Mutating a nanobody against UPF0235 protein I41_22830

The target is UPF0235 protein I41_22830 from Pirellulales.

Target sequence: MTPLESHPQGAVIRVKARPGARRNALAGHHDGALRVDVTAAPEKGKANDAIIVLLAKSFGIAKSSIELISSPANPQKRFLLAGVDLAAVEKRLSELL

Starting nanobody, numbered sequentially along the chain: QVQLQESGGGLVQPGGSLRLSCAASGSTSSILGMGWYRQVPGKERELVATISIFGLIQFADSARGRFTISRGNAKNTVYLQMNNLKPEDTAVYYCWSDLPTDDDDETWGQGTQVTVSS

Co-folded model of the target and the binder:
């Protein structure tokens, strides 16, 4: 099951974070969510900010074009990648994993 | 470090076209993406179009279908072809580039004015 879904403004990627890891990294996907290791603590959006930075670098897009659209405390995180084509994001994601 | 230089702005009538160019110099091997944002005075800078080294393209909805983004052969240059320009496209257009470091993740040009007026 892909962690990607279409959105009118671009594409959504579902993320499950593992905070407190040794490094920021994409760690594969499972059950429809991208697994993401982050060094940041799980508190007050620090993990969410680290995920945005990692996604921005992974896709080569600005941090400001990535928006958390689920509630900040929700462990099943949904990030909007603005202005992208879903198929192109899917292709890039497969190259990263 | 990377420096970005925009060119190609100017005054154009509604329905007209302009082509913006942005050339990167310096440590360009670290660039992951390049493109264009724009800003109207008093508003936040907004996405227009970007292209990554991975081939991923972004467009704002307002640009989709009217604007085209491409990279030059050396991949240190990005072009924005703007067609069917409208007064709402009037803004300062900034070249943007992404960098691979968490501490310094973006570089911006000085901006080029685009004015669409009859």
């Amino acid at each position: 099951m892909t962690p990607l879904e279409s959105h009118p403004q671009g594409a959504v990627i579902r993320v499950k974070a593992r905070p407190g890891a040794r490094r920021n990294a994409l760690a594969g996907h499972h059950d429809g969510a991208l697994r993401v290791d982050v060094t940041a603590a799980p508190e007050k959006g620090k993990a969410n900010d680290a995920i945005i930075v990692l996604l921005a670098k992974s896709f080569g897009i600005a941090k400001s074009s990535i928006e958390l659209i689920s509630s900040p405390a929700n462990p099943q995180k949904r990030f909007l990648l603005a202005g992208v084509d879903l198929a192109a994001v899917e292709k890039r994601l497969s190259e990263l994993l | 470090q990377v420096q970005l230089q925009e060119s190609g702005g100017g005054l154009v009538q509604p329905g007209g076209s302009l082509r913006l160019s942005c050339a990167a110099s310096g440590s360009t091997s670290s660039i992951l993406g390049m493109g264009w944002y724009r800003q109207v005075p008093g508003k936040e800078r907004e996405l227009v179009a970007t292209i990554s080294i991975f081939g991923l393209i972004q467009f704002a909805d307002s640009a989709r279908g009217r604007f085209t983004i491409s990279r030059g052969n050396a991949k240190n240059t990005v072009y924005l072809q703007m067609n069917n320009l409208k007064p709402e496209d009037t803004a300062v257009y900034y070249c943007w580039s992404d960098l691979p470091t968490d501490d310094d993740d973006e570089t911006w040009g000085q901006g080029t004015q685009v004015t669409v007026s009859s």

All structures and binding outcomes here were computed rather than measured, with each verdict drawn from how favorable a predicted interface looked.

The first mutant was I57F+P100A. The binder's I57, in CDR2, grazed target G83, V84 and D85, while P100, in CDR3, grazed target K57. Predicted binding was unchanged, and the starting design remained the incumbent. Both new side chains stayed as peripheral as the old ones, which suggests that neither position was bearing much load.

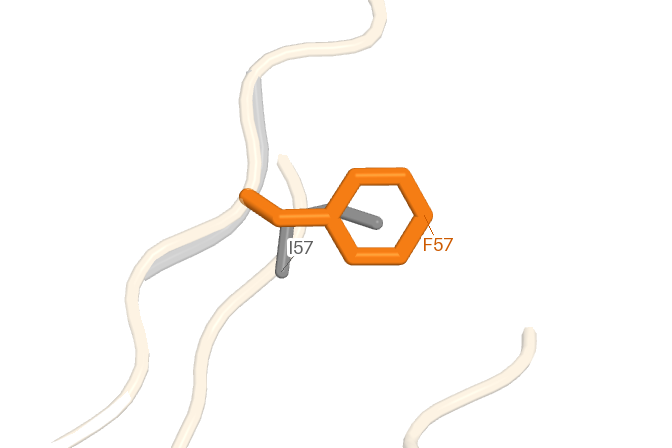
I57F is shown with the old side chain in gray and the new in orange; target residues, blue in these close-ups, are too distant to appear here. Only one of the repeated predictions is pictured each time, with dashes for its possible hydrogen bonds; some don't hold up in repeat predictions, and the text doesn't count them.

L99Y altered a CDR3 residue whose backbone hydrogen-bonded to target K57. The mutation was predicted to be neutral and was not kept. The tyrosine only brushed K57, so the hydrogen bond appeared dispensable and the ring found no surface to settle on.

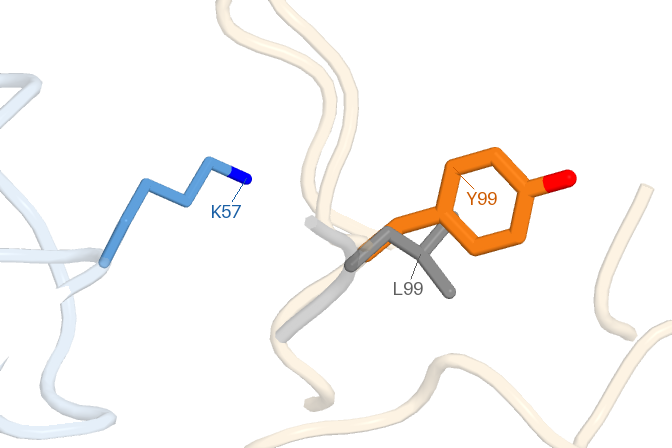
L99Y is shown with target K57.

G33N+F54G changed both CDR1 and CDR2. The binder's G33 lay lightly against target G60, and F54 packed against target F59, G60 and R92. This mutant ranked far lower than the incumbent, and no reliable binding pose emerged. Removing the aromatic ring probably cost important packing, although an asparagine so near the target backbone could also have interfered.

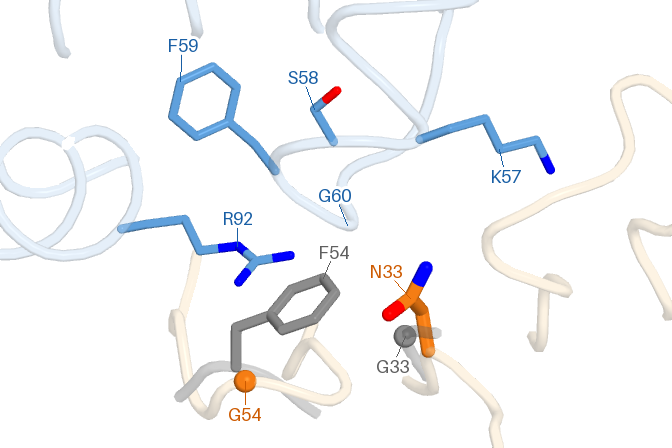
G33N+F54G is shown with target K57, S58, F59, G60 and R92.

L99Q put a polar side chain on the CDR3 residue that hydrogen-bonded through its backbone to target K57. Predicted binding stayed level, and the incumbent stood. The glutamine made no consistent contact with the target. With leucine, tyrosine and glutamine performing alike, side-chain chemistry seemed to matter little here.

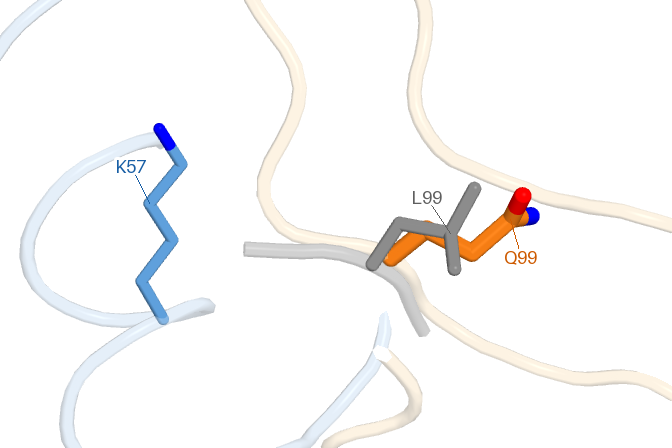
L99Q is shown with target K57.

T50I replaced a CDR2 threonine that only just reached target I61. It was predicted to weaken binding and was dropped. The isoleucine packed against target A62, and the binder's Q58 added contacts with target A62, G83 and V84, but the binder's W96 lost its packing on target I61. The larger side chain may have disturbed the fit around that loop despite the added contacts.

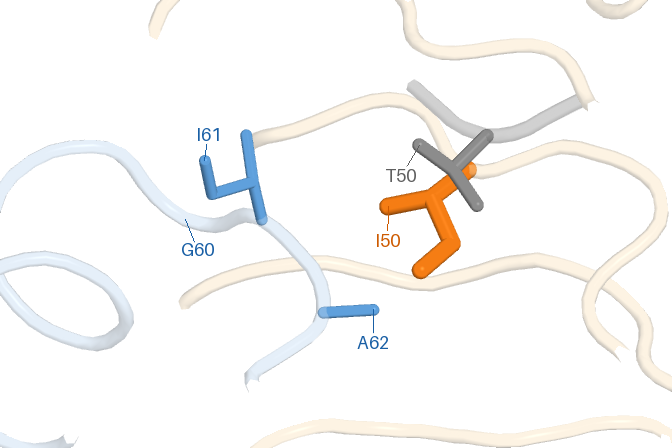
T50I is shown with target G60, I61 and A62.

In F54T+I57V, both CDR2 side chains became smaller. F54 had rested on target F59, G60 and R92, while I57 had skimmed target G83 to D85. Predicted binding was sharply reduced. T54 kept only the R92 contact, and V57 remained marginal. Since position 57 hardly engaged the target, loss of the ring was the likelier cause, though the mutations were not tested separately.

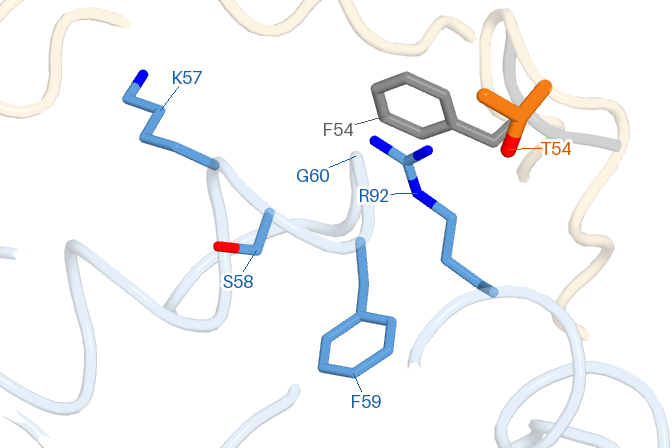
F54T is shown with target K57, S58, F59, G60 and R92.

F54W+I57K changed the same positions, the ring on target F59, G60 and R92 and the isoleucine at the edge of target G83 to D85. This mutant ranked higher and became the incumbent, carrying both mutations forward. W54 packed against target S58, F59 and R92, while the binder's new K57 stayed peripheral. A broad indole plausibly suited this helix end and the neighboring arginine, since arginine side chains often lie against aromatic rings. The lysine could also have contributed, so the gain belonged to the pair.

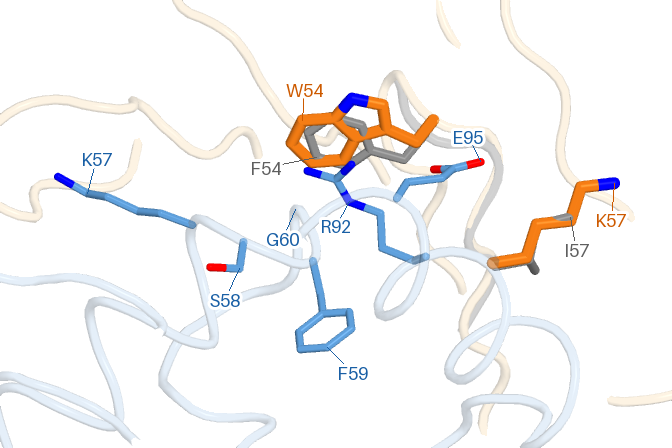
F54W+I57K is shown with target K57, S58, F59, G60, R92 and E95.

G33L+W54Y replaced the glycine beside target G60 and the tryptophan on target S58, F59 and R92. The combination was predicted to be neutral and was not adopted. Y54 packed on target F59, G60 and R92 and hydrogen-bonded to R92. L33 reached target G60 and I61, while the binder's W96 lost I61 and its L56 traded target F59 for R92. Tyrosine appeared to be a workable aromatic here, although opposing effects of the two mutations could have canceled.

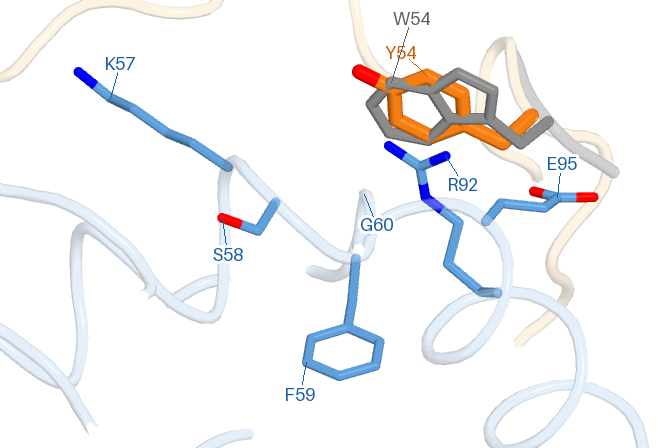
W54Y is shown with target K57, S58, F59, G60, R92 and E95.

S52A removed the hydroxyl from a CDR2 serine that packed against target G60. The mutation was predicted to diminish binding, so serine stayed. Alanine made only glancing contact with target F59 and G60. In the starting model the serine had hydrogen-bonded to the backbone of target F59. That bond was not evident in the incumbent, but a small polar group may still have fitted this exposed backbone better than a methyl.

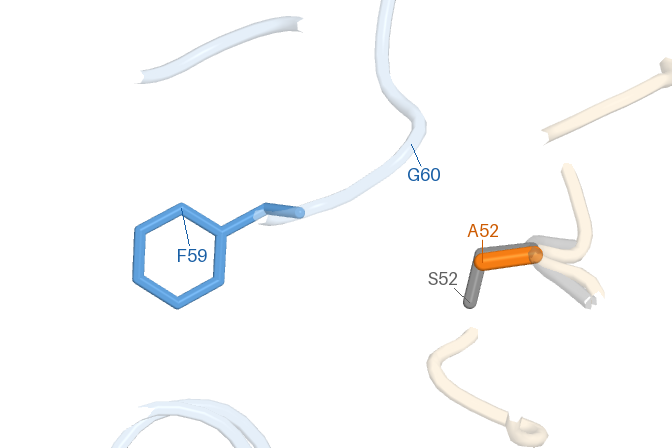
S52A is shown with target F59 and G60.

G33F placed an aromatic ring where the CDR1 glycine had just met target G60. It ranked much lower than the incumbent. The phenylalanine packed on target G60 and I61, and the binder's W96 lost its contact with I61. The neutral mutant containing G33L had lost that contact too, so this alone could not explain the drop. A rigid ring was probably harder to accommodate here than leucine.

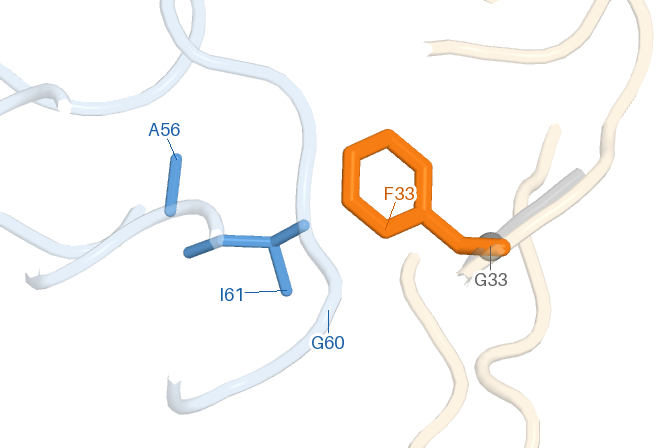
G33F is shown with target A56, G60 and I61.

P100S+T101S changed adjacent CDR3 residues. In the incumbent, P100 brushed target K57 and the backbone of T101 hydrogen-bonded to it. Predicted binding was unchanged, and neither serine was kept. Both touched K57 only lightly, while the binder's D105 formed a salt bridge with it and D98 moved against target G60 and I61. The loop seemed able to exchange one set of contacts for another at little cost.

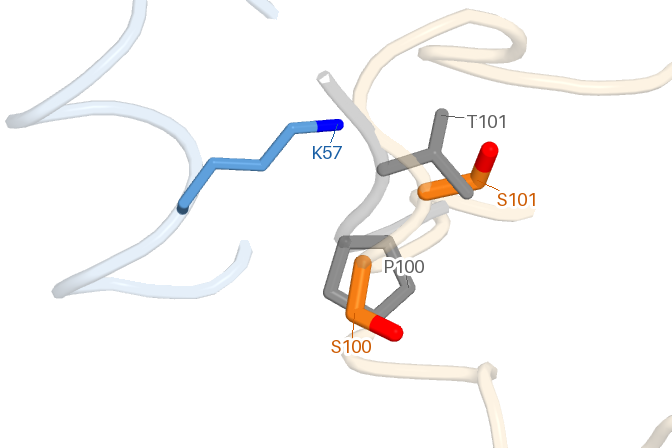
P100S+T101S is shown with target K57.

D98N removed a negative charge from CDR3. The aspartate had formed a salt bridge with target K57 in the starting design, but in the incumbent it only skirted target A56, K57, G60 and I61. Predicted binding was improved, and this mutant became the incumbent. N98 hydrogen-bonded to the backbones of target A56 and I61 and packed on G60. Nearby, the binder's D105 formed a salt bridge with target K63, and the backbone bond to target K57 passed from T101 to P100. Unlike a carboxylate, an amide can donate hydrogen bonds as well as accept them, which likely suited the backbone exposed where the helix ended.

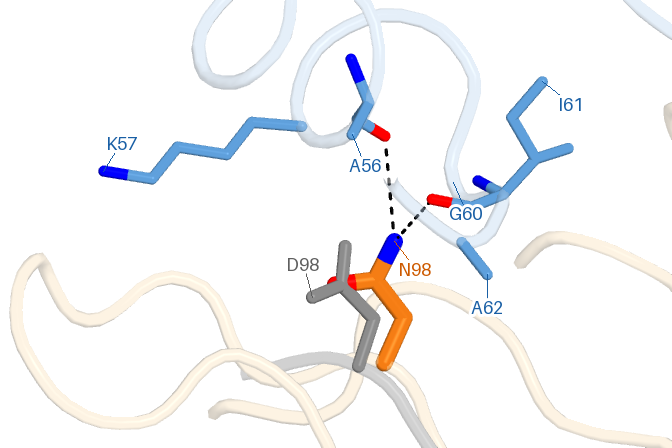
D98N is shown with target A56, K57, G60, I61 and A62.

S52T added a methyl group to the serine lying against target G60. The mutant ranked level with the incumbent and did not replace it. Threonine preserved the G60 packing, although the binder's N98 lost its bond to target A56 and P100 lost its bond to target K57. Together with the alanine result, this suggested a preference for a small hydroxyl-bearing side chain.

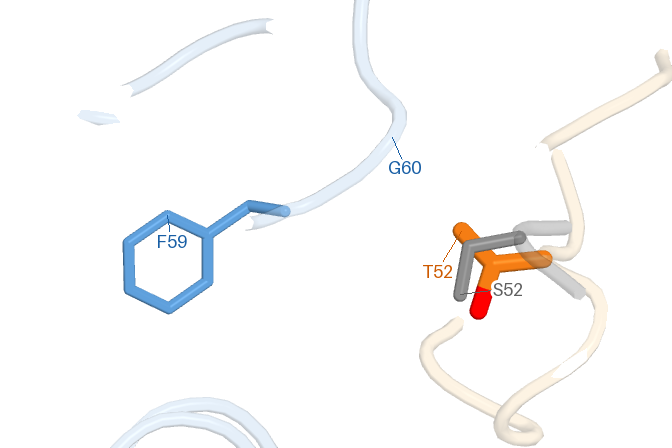
S52T is shown with target F59 and G60.

S52W put the largest side chain in place of the same serine on target G60. It was predicted to be strongly deleterious, and the complex could not be modeled with confidence. There were thus no trustworthy new contacts to read, but an indole probably could not fit where the binder approached the target backbone so closely.

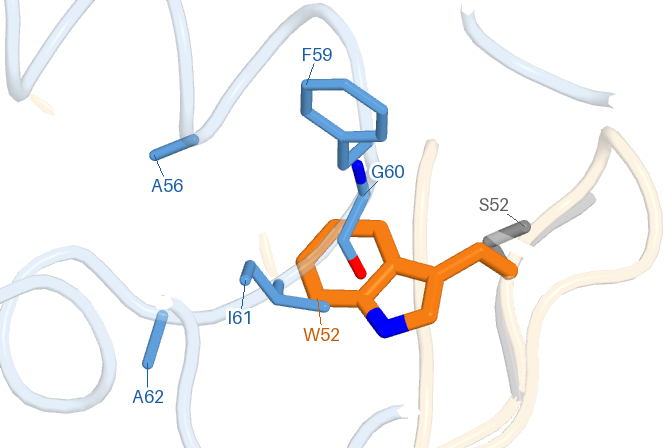
S52W is overlaid on the incumbent's pose with target A56, F59, G60, I61 and A62.

L56K+F59Y changed two CDR2 residues with different roles. L56 sat among target F59, V84, A88 and V89, while the binder's F59 made a backbone-to-backbone hydrogen bond with target G83. Predicted binding fell steeply, and no dependable pose was found. Burying a charged lysine in that hydrophobic patch was the likelier problem, since tyrosine could in principle make the same backbone bond. Neither mutation was tried alone.

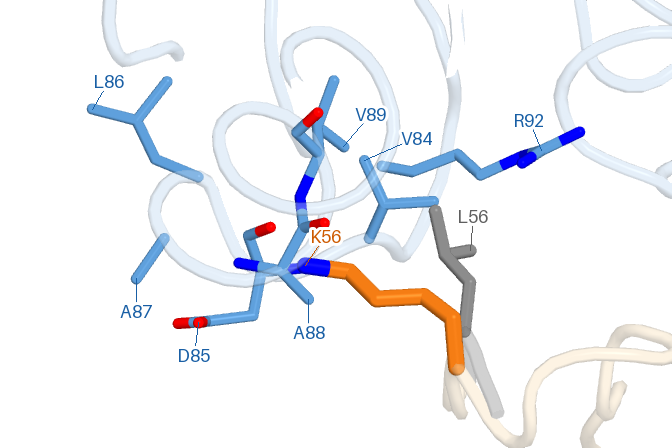
L56K is overlaid on the incumbent's pose with target V84, D85, L86, A87, A88, V89 and R92.

T50V+P100R replaced a threonine that by then had no consistent target contact and a proline whose backbone bonded to target K57. The pair was predicted to be neutral and was set aside. V50 grazed target G60 and I61, and R100 grazed target K57. The binder's D102 lost its salt bridge to target K57, while T101 regained its backbone bond there and Y37 hydrogen-bonded to target S64. Valine, close to threonine in size, may have avoided the crowding suspected with isoleucine.

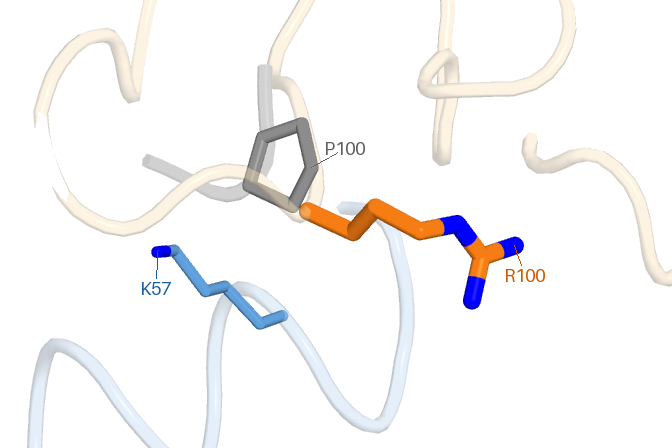
P100R is shown with target K57.

L32E+D102W altered two residues that engaged target K57, L32 by packing from CDR1 and D102 by a salt bridge from CDR3. The mutant ranked lower. E32 barely reached target K57 and G60, forming no salt bridge, while W102 spread over target N24, V53, L54 and K57. The binder's N98 lost its bonds to target A56 and I61 and its packing on G60. The new tryptophan contacts may have drawn CDR3 out of position, though losing the leucine could also have been responsible.

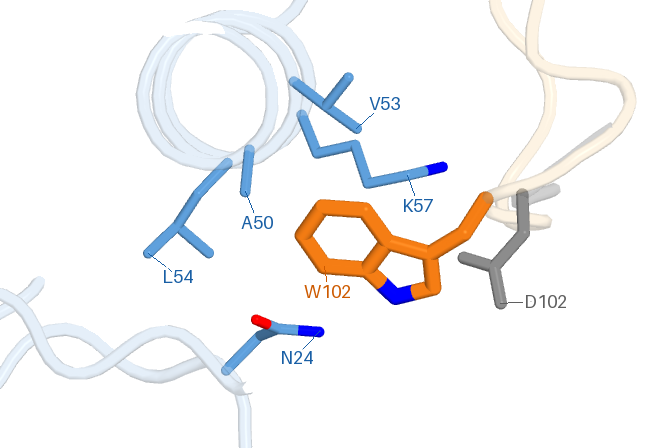
D102W is shown with target N24, A50, V53, L54 and K57.

T101I made a CDR3 residue at the fringe of target K57 more hydrophobic. Predicted binding did not shift appreciably, and threonine was retained. The isoleucine remained just as marginal. The binder's D102 lost its salt bridge and N98 its packing on target G60, suggesting that neither contact was essential.

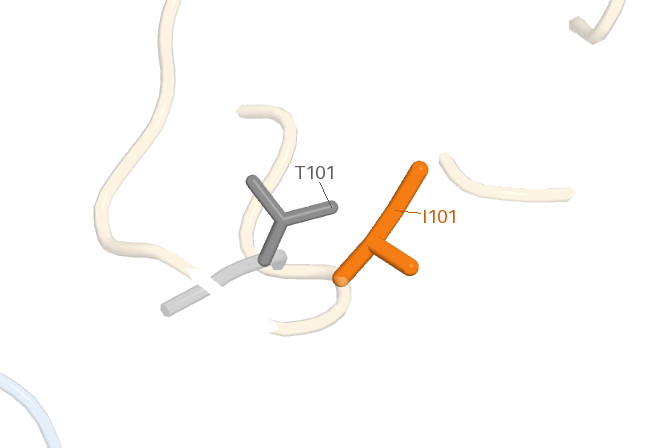
T101I is shown, with no target residue near enough to be drawn.

G33F+P100R replaced the glycine next to target G60 and the proline that bonded through its backbone to target K57. The combination was predicted to weaken binding and was not kept. F33 pressed on target G60, I61 and A62, while R100 only brushed target K57. The binder's W96 lost target I61, W54 lost target S58, and N98 lost its bond to target A56. Because G33F had been deleterious alone and P100R had appeared in a neutral mutant, crowding by the ring was the more probable cause.

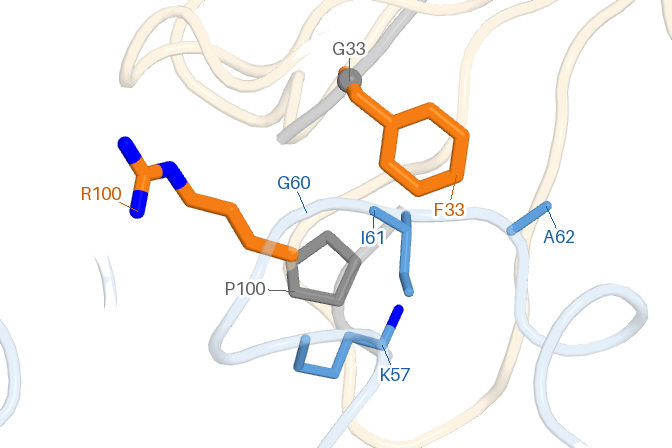
G33F+P100R is shown with target K57, G60, I61 and A62.

The best design overall was F54W+I57K+D98N, which ranked higher than the starting nanobody and had a confidently predicted interface.

Final sequence: QVQLQESGGGLVQPGGSLRLSCAASGSTSSILGMGWYRQVPGKERELVATISIWGLKQFADSARGRFTISRGNAKNTVYLQMNNLKPEDTAVYYCWSNLPTDDDDETWGQGTQVTVSS

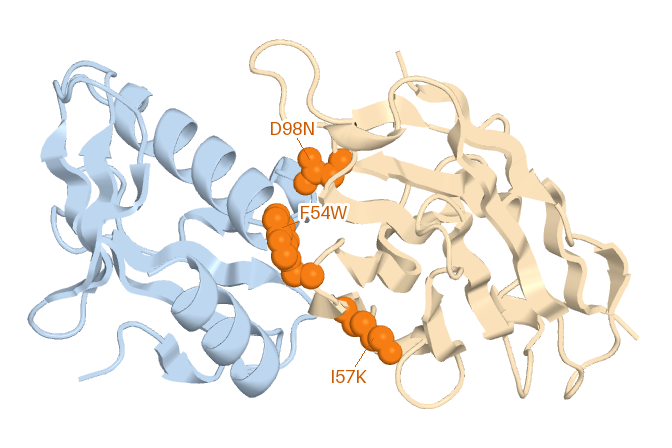
The final complex is shown with the target in pale blue, the binder in pale orange and the side chains that differ from the start as orange spheres.

The predictions favored a binder that fitted closely around target A56 to A62 and covered the neighboring hydrophobic patch. In CDR2, that meant an aromatic residue at position 54 against target F59 and R92, leucine at 56 against target F59, V84, A88 and V89, and serine or threonine at 52 against target G60. In CDR3, they favored asparagine over aspartate at 98, where it bonded to the target backbone. The binder's W96 on target I61 and A62, Q58 on target I61, S65 and A82, and the backbone bond from position 59 to target G83 also supported the modeled interface, although their importance was never isolated. Binder positions 57 and 99 to 101 tolerated varied side chains, and the CDR3 salt bridges appeared exchangeable.

The predictions disfavored phenylalanine at binder position 33, isoleucine at 50, and either alanine or tryptophan at 52. Mutants that included a small residue at 54, lysine at 56, or L32E+D102W also ranked lower. Added bulk often created new contacts without improving predicted binding, so the models favored keeping the side chains facing target G60 and I61 compact and leaving room for W96 and N98.